# A nanobody against a bacterial SRPBCC family protein

A loop phenylalanine, flanked by prolines and lying beside a helix, marks this site on the target, a bacterial SRPBCC family protein. Around it are acidic side chains and a glycine-rich turn.

Target sequence: MLTKQPIAKKLNVSADVVWKVVRNIGRLDVWFPIIETCRVEGEGAGALRYMTVAGGGEIRDTIEEIDDVTMRLTYLRPLSPFPVTYYKGTVEVFKSYDGLAIVVWTIDFESEPEDAASVAELVRSAISDGIDGMERDLRGA

Starting nanobody: QLQLVESGGGLVQAGGSMRLSCAASRNVGFLTMGWHRQAPGKQRELVAKIFSHSAKYADSVKGRFTISRDNTKNTVYLQMNSLKVEDTAVYYCAAEVDTDGRFYWGQGTQVTVSS

Predicted structure:
Amino acid sequence: MLTKQPIAKKLNVSADVVWKVVRNIGRLDVWFPIIETCRVEGEGAGALRYMTVAGGGEIRDTIEEIDDVTMRLTYLRPLSPFPVTYYKGTVEVFKSYDGLAIVVWTIDFESEPEDAASVAELVRSAISDGIDGMERDLRGA
Amino acid sequence: QLQLVESGGGLVQAGGSMRLSCAASRNVGFLTMGWHRQAPGKQRELVAKIFSHSAKYADSVKGRFTISRDNTKNTVYLQMNSLKVEDTAVYYCAAEVDTDGRFYWGQGTQVTVSS
């Protein structure tokens, strides 16, 4: 069963500053609350990202696209502790009329039908906290 | 790093009930947690697992066993009802590290069901 879970938030930080953080793929452990470690092999499209989550779960990402013109980043997640057979993240940064950021972080995943609601809820909560963590880090809190 | 400690095992008569607990040393709320068992001379087998609110069971225990979790205590439970002699095994708590089948394991707790 294929599921799409978008999360959208407006931040009190400029879109250009937010994009610099999003495109810096190796620093999620600094601002994303559940990420404990983060390291990267390579750079740009094709880079491999290795992370651990609280409790010791392991995540492996492949960076698919980083587009500075549209402020869009996509990644695949072939390995995680989540009960999914496919997982893709898309992070987009938009400028609001006041120049502040709107972040849209969309997860597309494939799972058994009985797991879809639980995965979607957990992912939504984790990414919502992640975006809040990014804003707090950028604002010095 | 993650430590899992089972408790609640022991001797029980057939038809009885028992509750196992697994205390985790860290937050495990975003992991799949499970119970596996190994009877003498047999391979370890999945009994039940839970991710968030989604529970799955081996066919041999459906309707008799219930897995649950309390994330405020970092604890996973297995309620075992209508126990059978065939349920006699060492029961292990497990945390899935990833979907490639890597786990953290507890040391196990013995459950013995007498006729």
């Amino acid at each position: 069963m294929l599921t799409k879970q978008p999360i959208a938030k407006k931040l009190n930080v400029s879109a250009d500053v937010v994009w610099k953080v999003v495109r810096n793929i190796g620093r999620l452990d600094v601002w994303f609350p559940i990420i404990e470690t983060c390291r990267v092999e390579g750079e740009g499209a094709g880079a491999l990202r290795y992370m651990t989550v609280a409790g010791g779960g392991e995540i492996r990402d492949t960076i698919e696209e980083i587009d500075d013109v549209t402020m869009r980043l996509t990644y695949l997640r072939p390995l995680s502790p989540f009960p999914v057979t496919y997982y893709k993240g898309t992070v987009e940064v938009f400028k609001s009329y006041d120049g502040l950021a709107i972040v849209v972080w969309t997860i597309d995943f494939e799972s058994e039908p009985e797991d879809a609601a639980s995965v979607a809820e957990l992912v939504r909560s984790a990414i919502s906290d992640g975006i809040d963590g990014m804003e707090r880090d950028l604002r010095g809190a | 790093q993650l430590q899992l400690v089972e408790s609640g095992g022991g001797l029980v008569q057939a038809g009885g009930s028992m509750r196992l607990s697994c205390a985790a040393s860290r937050n495990v709320g975003f992991l799949t947690m499970g119970w596996h068992r190994q009877a003498p001379g047999k391979q370890r087998e999945l009994v039940a697992k839970i991710f968030s609110h989604s529970a799955k069971y081996a066919d041999s225990v459906k309707g008799r066993f219930t897995i649950s979790r309390d994330n405020t205590k970092n604890t996973v439970y297995l309620q075992m009802n209508s126990l059978k002699v065939e349920d006699t095994a060492v029961y292990y708590c497990a945390a899935e590290v990833d979907t490639d089948g890597r786990f953290y394991w507890g040391q196990g707790t013995q459950v013995t069901v007498s006729s």

All structures and binding outcomes here are computed, and none has been checked by experiment. Numbering runs sequentially along each chain rather than by an antibody scheme.

At the start, the binder's CDR2 sets Phe51 against that phenylalanine, target Phe82, along with Pro83, Ser118, Val119 and Leu122. CDR1 reaches target Glu36 and Leu122, while CDR3 runs past target Glu58, Leu79 and Ser80. Each variant is compared with the parent sequence, the best design up to that point.

## CDR2 and CDR1 along the helix

With leucine in place of Phe51 and glycine in place of Ser54, the binder is predicted to bind far less strongly. In the parent, Phe51 covers the hydrophobic patch and Ser54 hydrogen-bonds to target Asp115 and the Glu114 backbone. The variant cannot be placed reliably, so lost packing and hydrogen bonding are only a plausible explanation.

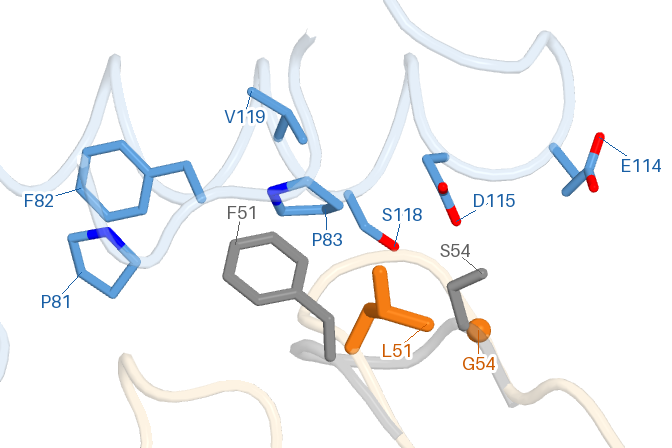
Leucine in place of Phe51 and glycine in place of Ser54, overlaid on the parent pose near target Phe82 and Asp115, with old side chains gray, new ones orange and target residues blue. Dashes in these pictures mark polar contacts in a single prediction; the text counts only contacts that most of the models share.

The binder takes leucine in place of Phe30 and glutamine in place of Lys56, and predicted binding suffers. Residue 30 shifts from target Leu122 to Ile34 and Val53, while neutral glutamine gives up the salt bridges to target Glu114 and Asp115. Either change could be responsible.

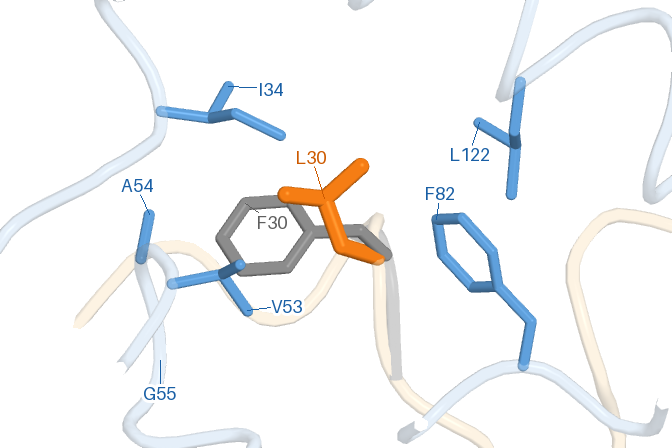
Leucine in place of Phe30, among target Ile34, Val53 and Leu122.

## The CDR3 tip

The variant with asparagine in place of Thr99 and arginine in place of Asp100 is expected to bind far more strongly. Asn99 keeps the main-chain pairing with target Ser80 and adds hydrogen bonds to the backbone of Ser80 and Val84, a job suited to an amide. Arg100 still rests on target Leu79 and now bonds to the Pro78 backbone. Both substitutions enter the parent sequence.

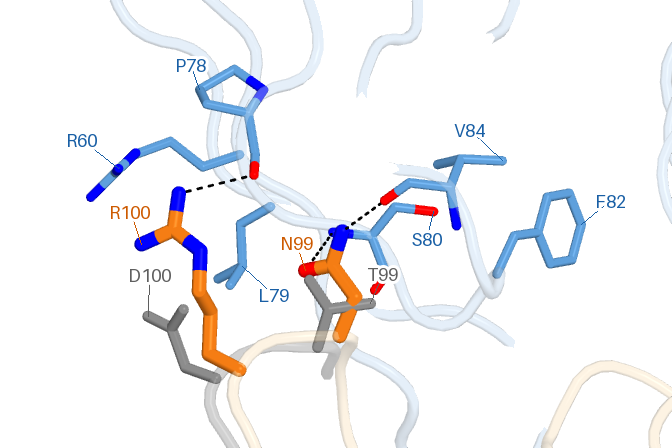
Asparagine in place of Thr99 and arginine in place of Asp100, beside target Pro78, Ser80 and Val84.

If serine goes in place of Asn99 and tyrosine in place of Arg102, modelled binding weakens. Serine retains only the main-chain pairing with target Ser80, perhaps being too short for the other bonds. Tyrosine forfeits the salt bridge to target Glu58, which binder Arg100 takes over while releasing target Pro78.

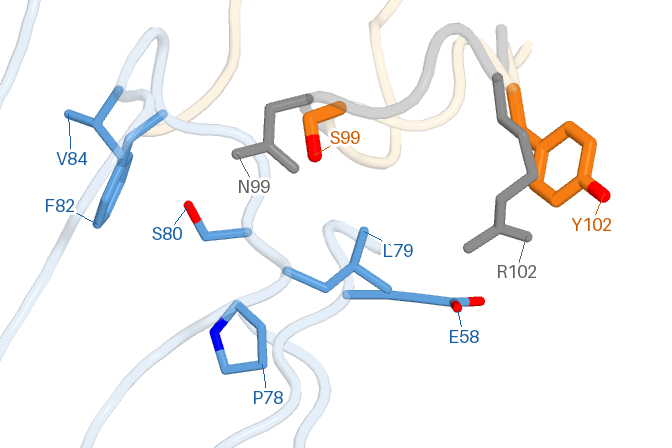
Serine in place of Asn99 and tyrosine in place of Arg102, near target Glu58 and Ser80.

## The hydrophobic patch and its neighbours

Aspartate goes in place of Asn27 and tyrosine in place of Phe51, and the predicted result is a severe impairment. Both residues keep their partners, and only binder Asn99's packing on target Ser80 disappears, so the contacts explain little. Burying a tyrosine hydroxyl in a largely nonpolar patch may be costly.

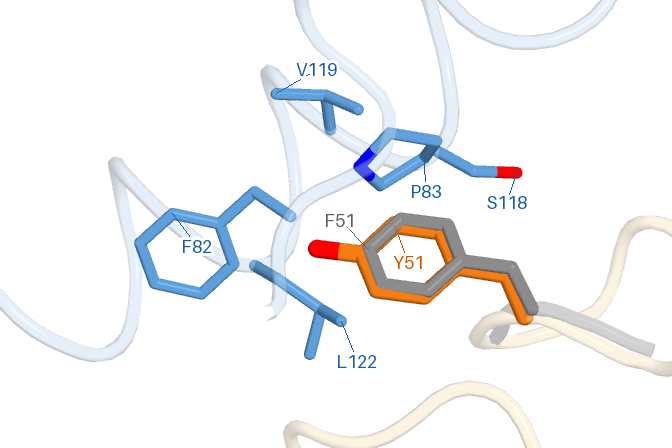
Tyrosine in place of Phe51, against target Phe82, Val119 and Leu122.

The variant carrying arginine in place of Leu31 and glutamine in place of His53 is computed to bind much less strongly. Residue 31 trades nonpolar contact with target Pro81 for hydrogen bonds to the Gly55 and Gly56 backbone, while Gln53 finds no lasting partner. Binder Asn27 loses its bond to target Gly55 and binder Phe30 leaves target Ile34, suggesting that CDR1 is displaced.

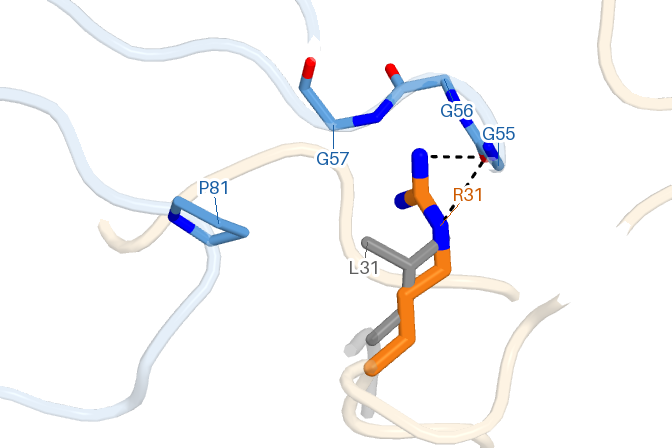
Arginine in place of Leu31, near target Gly55, Gly56 and Pro81.

Given valine in place of Phe51 and tryptophan in place of Arg102, the binder is predicted to hold far more weakly. No dependable pose emerges. Valine is presumably too small to replace the ring, and tryptophan has no charge to offer target Glu58.

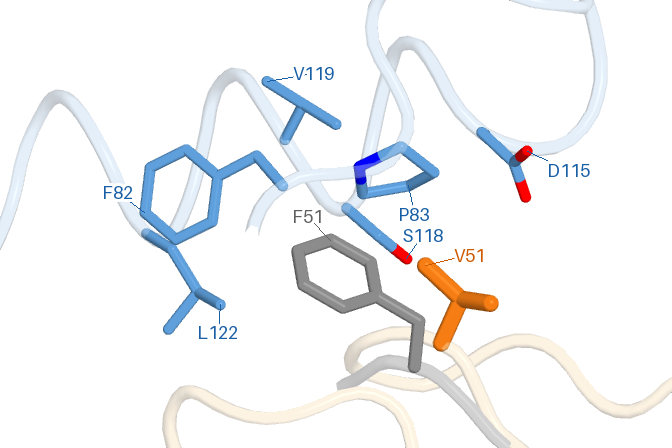
Valine in place of Phe51, overlaid on the parent pose beside target Phe82 and Leu122.

The binder receives histidine in place of Leu31 and tryptophan in place of Phe51, and computed binding falls sharply. Again the placement is uncertain. A more polar residue by target Pro81 and a bulkier ring at the patch could each fit poorly.

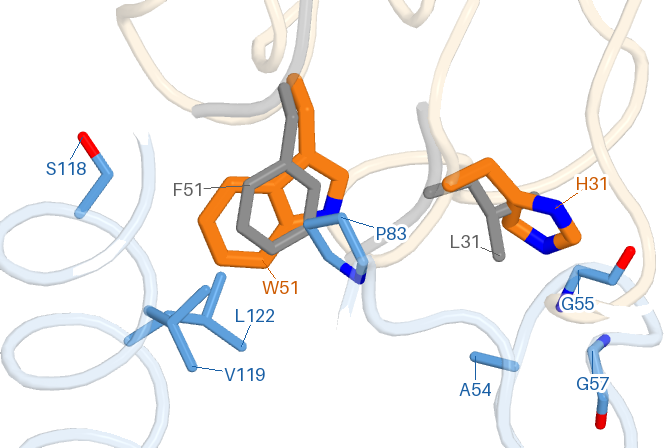
Histidine in place of Leu31 and tryptophan in place of Phe51, with target Gly55, Pro83 and Leu122.

## The glycine-rich turn and adjoining strand

The variant with aspartate in place of Asn27 and leucine in place of Arg102 is expected to bind less strongly. Asp27 preserves the main-chain bond to target Gly55, but leucine cannot form the salt bridge to target Glu58. The loss is milder than when Asp27 accompanies Tyr51, which hints that the tyrosine carries a cost of its own.

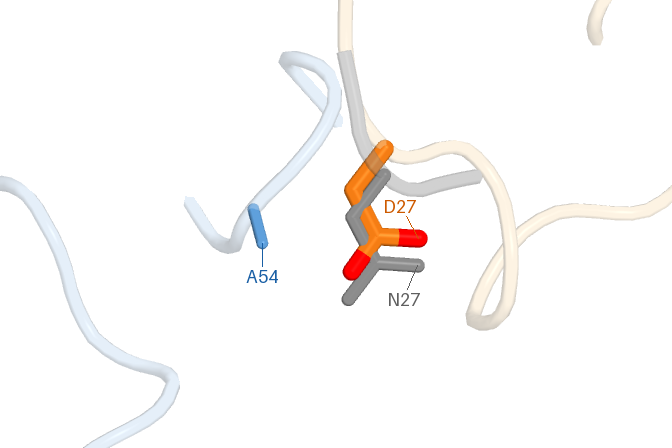
Aspartate in place of Asn27, beside target Ala54.

If the binder has histidine in place of Val97 and serine in place of Tyr104, it is predicted to bind more strongly. His97 keeps the main-chain bond to target Glu58, and both packs against Gly56 and hydrogen-bonds to its backbone. Glycine leaves its backbone accessible, which may suit a polar ring. Tyr104 only grazes the turn, so little is surrendered when Ser104 stands clear. Both substitutions are carried forward.

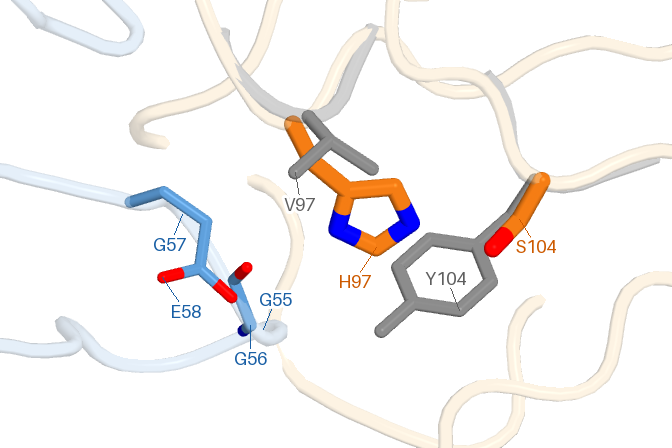
Histidine in place of Val97 and serine in place of Tyr104, along target Gly55 to Glu58.

## The helix face and its rim

Threonine goes in place of Asn27 and asparagine in place of Lys56, and modelled binding is impaired. Thr27 leans on target Ala54 instead of bonding to Gly55, and short, neutral Asn56 scarcely reaches target Glu114 and Asp115. As with glutamine here, the missing positive charge is a likely contributor.

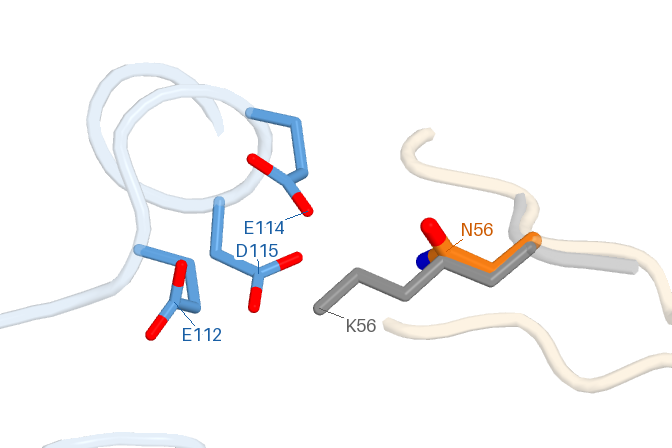
Asparagine in place of Lys56, facing target Glu112, Glu114 and Asp115.

The variant bearing threonine in place of Phe30 and leucine in place of His53 is expected to bind far less strongly. Neither new side chain keeps a stable contact. The parent's Phe30 lies against target Ile34 and Phe82, whereas its His53 only skims the helix, so losing the phenyl ring seems the likelier cause.

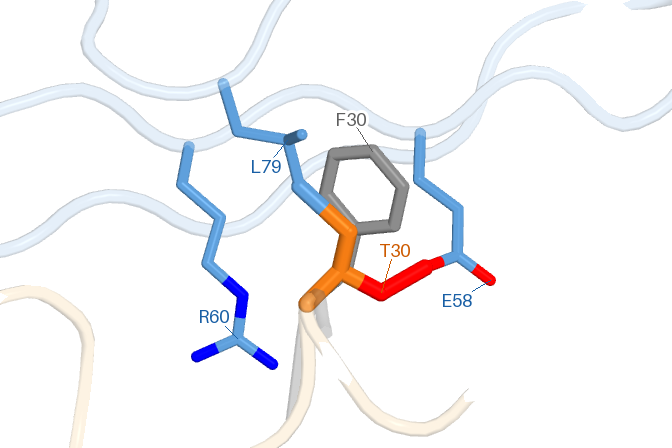
Threonine in place of Phe30, with the parent overlaid on the new pose near target Glu58, Arg60 and Leu79.

With arginine in place of Gly29 and glycine in place of Ser52, the binder is predicted to bind more strongly. The direct contacts do not show why: Arg29 merely brushes the target, and Gly52 gives up packing on target Ser118 and Leu122. The loops may settle differently, since binder Phe30 gains target Leu122 and Ala126, and binder Ser54 now packs against target Asp115. This becomes the parent sequence.

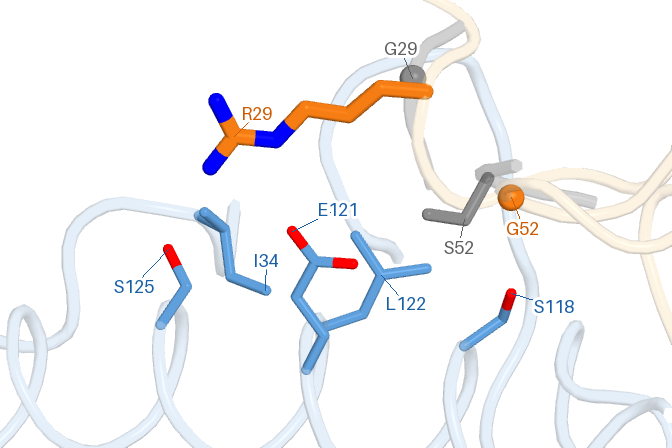
Arginine in place of Gly29 and glycine in place of Ser52, near target Ile34, Ser118 and Leu122.

The binder takes tryptophan in place of Phe51 and glycine in place of Asp98, and a large predicted loss follows. The indole keeps the patch contacts and even bonds to the backbone of target Pro81, but binder His53 and Ser54 lose hydrogen bonds to target Ser118 and Glu114, respectively. The larger ring may nudge CDR2 off the helix. Gly98 also loosens contact with target Leu79, so the cause may be shared.

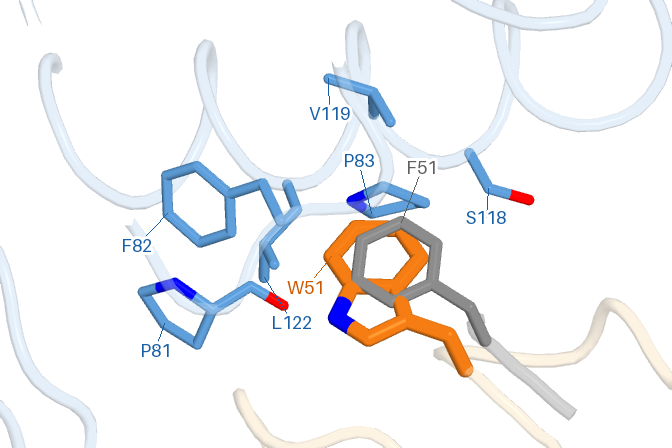
Tryptophan in place of Phe51, among target Pro81, Phe82 and Leu122.

The variant with threonine in place of Ser54 and leucine in place of Arg100 is computed to bind about as strongly. Thr54 still bonds to the backbone of target Glu114 and exchanges Asp115 for Ser118. Leu100 stays on target Leu79, losing the Pro78 bond but also removing a positive charge near target Arg60. These effects may cancel, and the parent sequence stands.

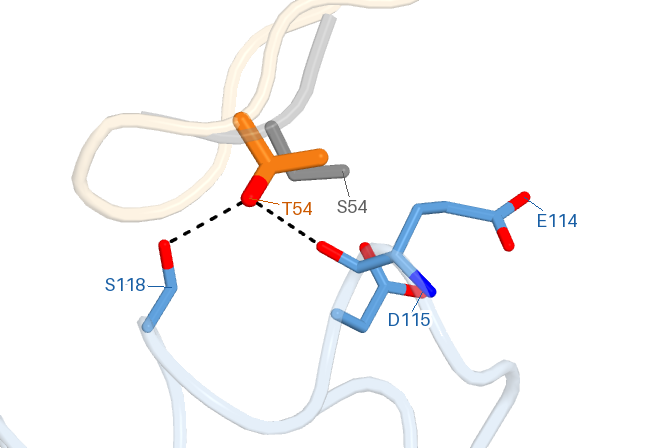
Threonine in place of Ser54, beside target Glu114, Asp115 and Ser118.

## The whole interface

The best design carries Arg29, Gly52, His97, Asn99, Arg100 and Ser104. Its interface is confidently modelled, and it is predicted to bind far more strongly than the start.

Final sequence: QLQLVESGGGLVQAGGSMRLSCAASRNVRFLTMGWHRQAPGKQRELVAKIFGHSAKYADSVKGRFTISRDNTKNTVYLQMNSLKVEDTAVYYCAAEHDNRGRFSWGQGTQVTVSS

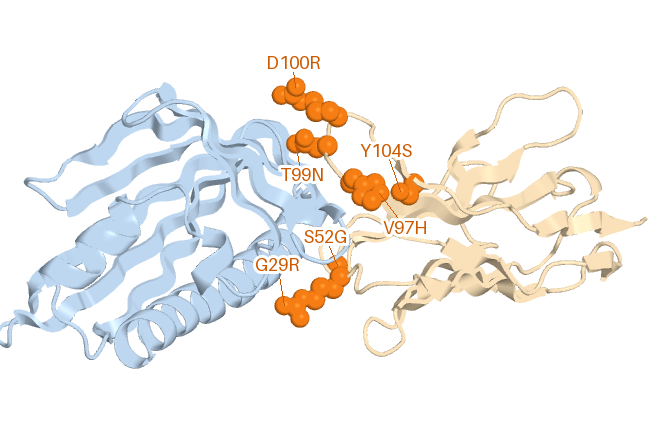
The final complex, with the target pale blue, the binder pale orange and side chains that differ from the start as orange spheres.

Because the substitutions come in pairs, preferences at single positions are inferences. The predictions favor phenylalanine at binder position 51, on the patch around target Phe82, supported by binder Phe30 and a nonpolar Leu31. They favor positive charges at binder positions 56 and 102, facing target Glu114, Asp115 and Glu58. Binder Arg26 likewise pairs with target Glu36, though it is never varied.

In CDR3, they favor polar side chains that reach exposed target backbone, as His97 and Asn99 do. There appears to be some latitude for either small hydroxyl residue at binder position 54, and for arginine or leucine at 100. The changes to avoid are shrinking, enlarging or hydroxylating the ring at 51, removing the ring at 30, and neutralizing the charges at 56 and 102.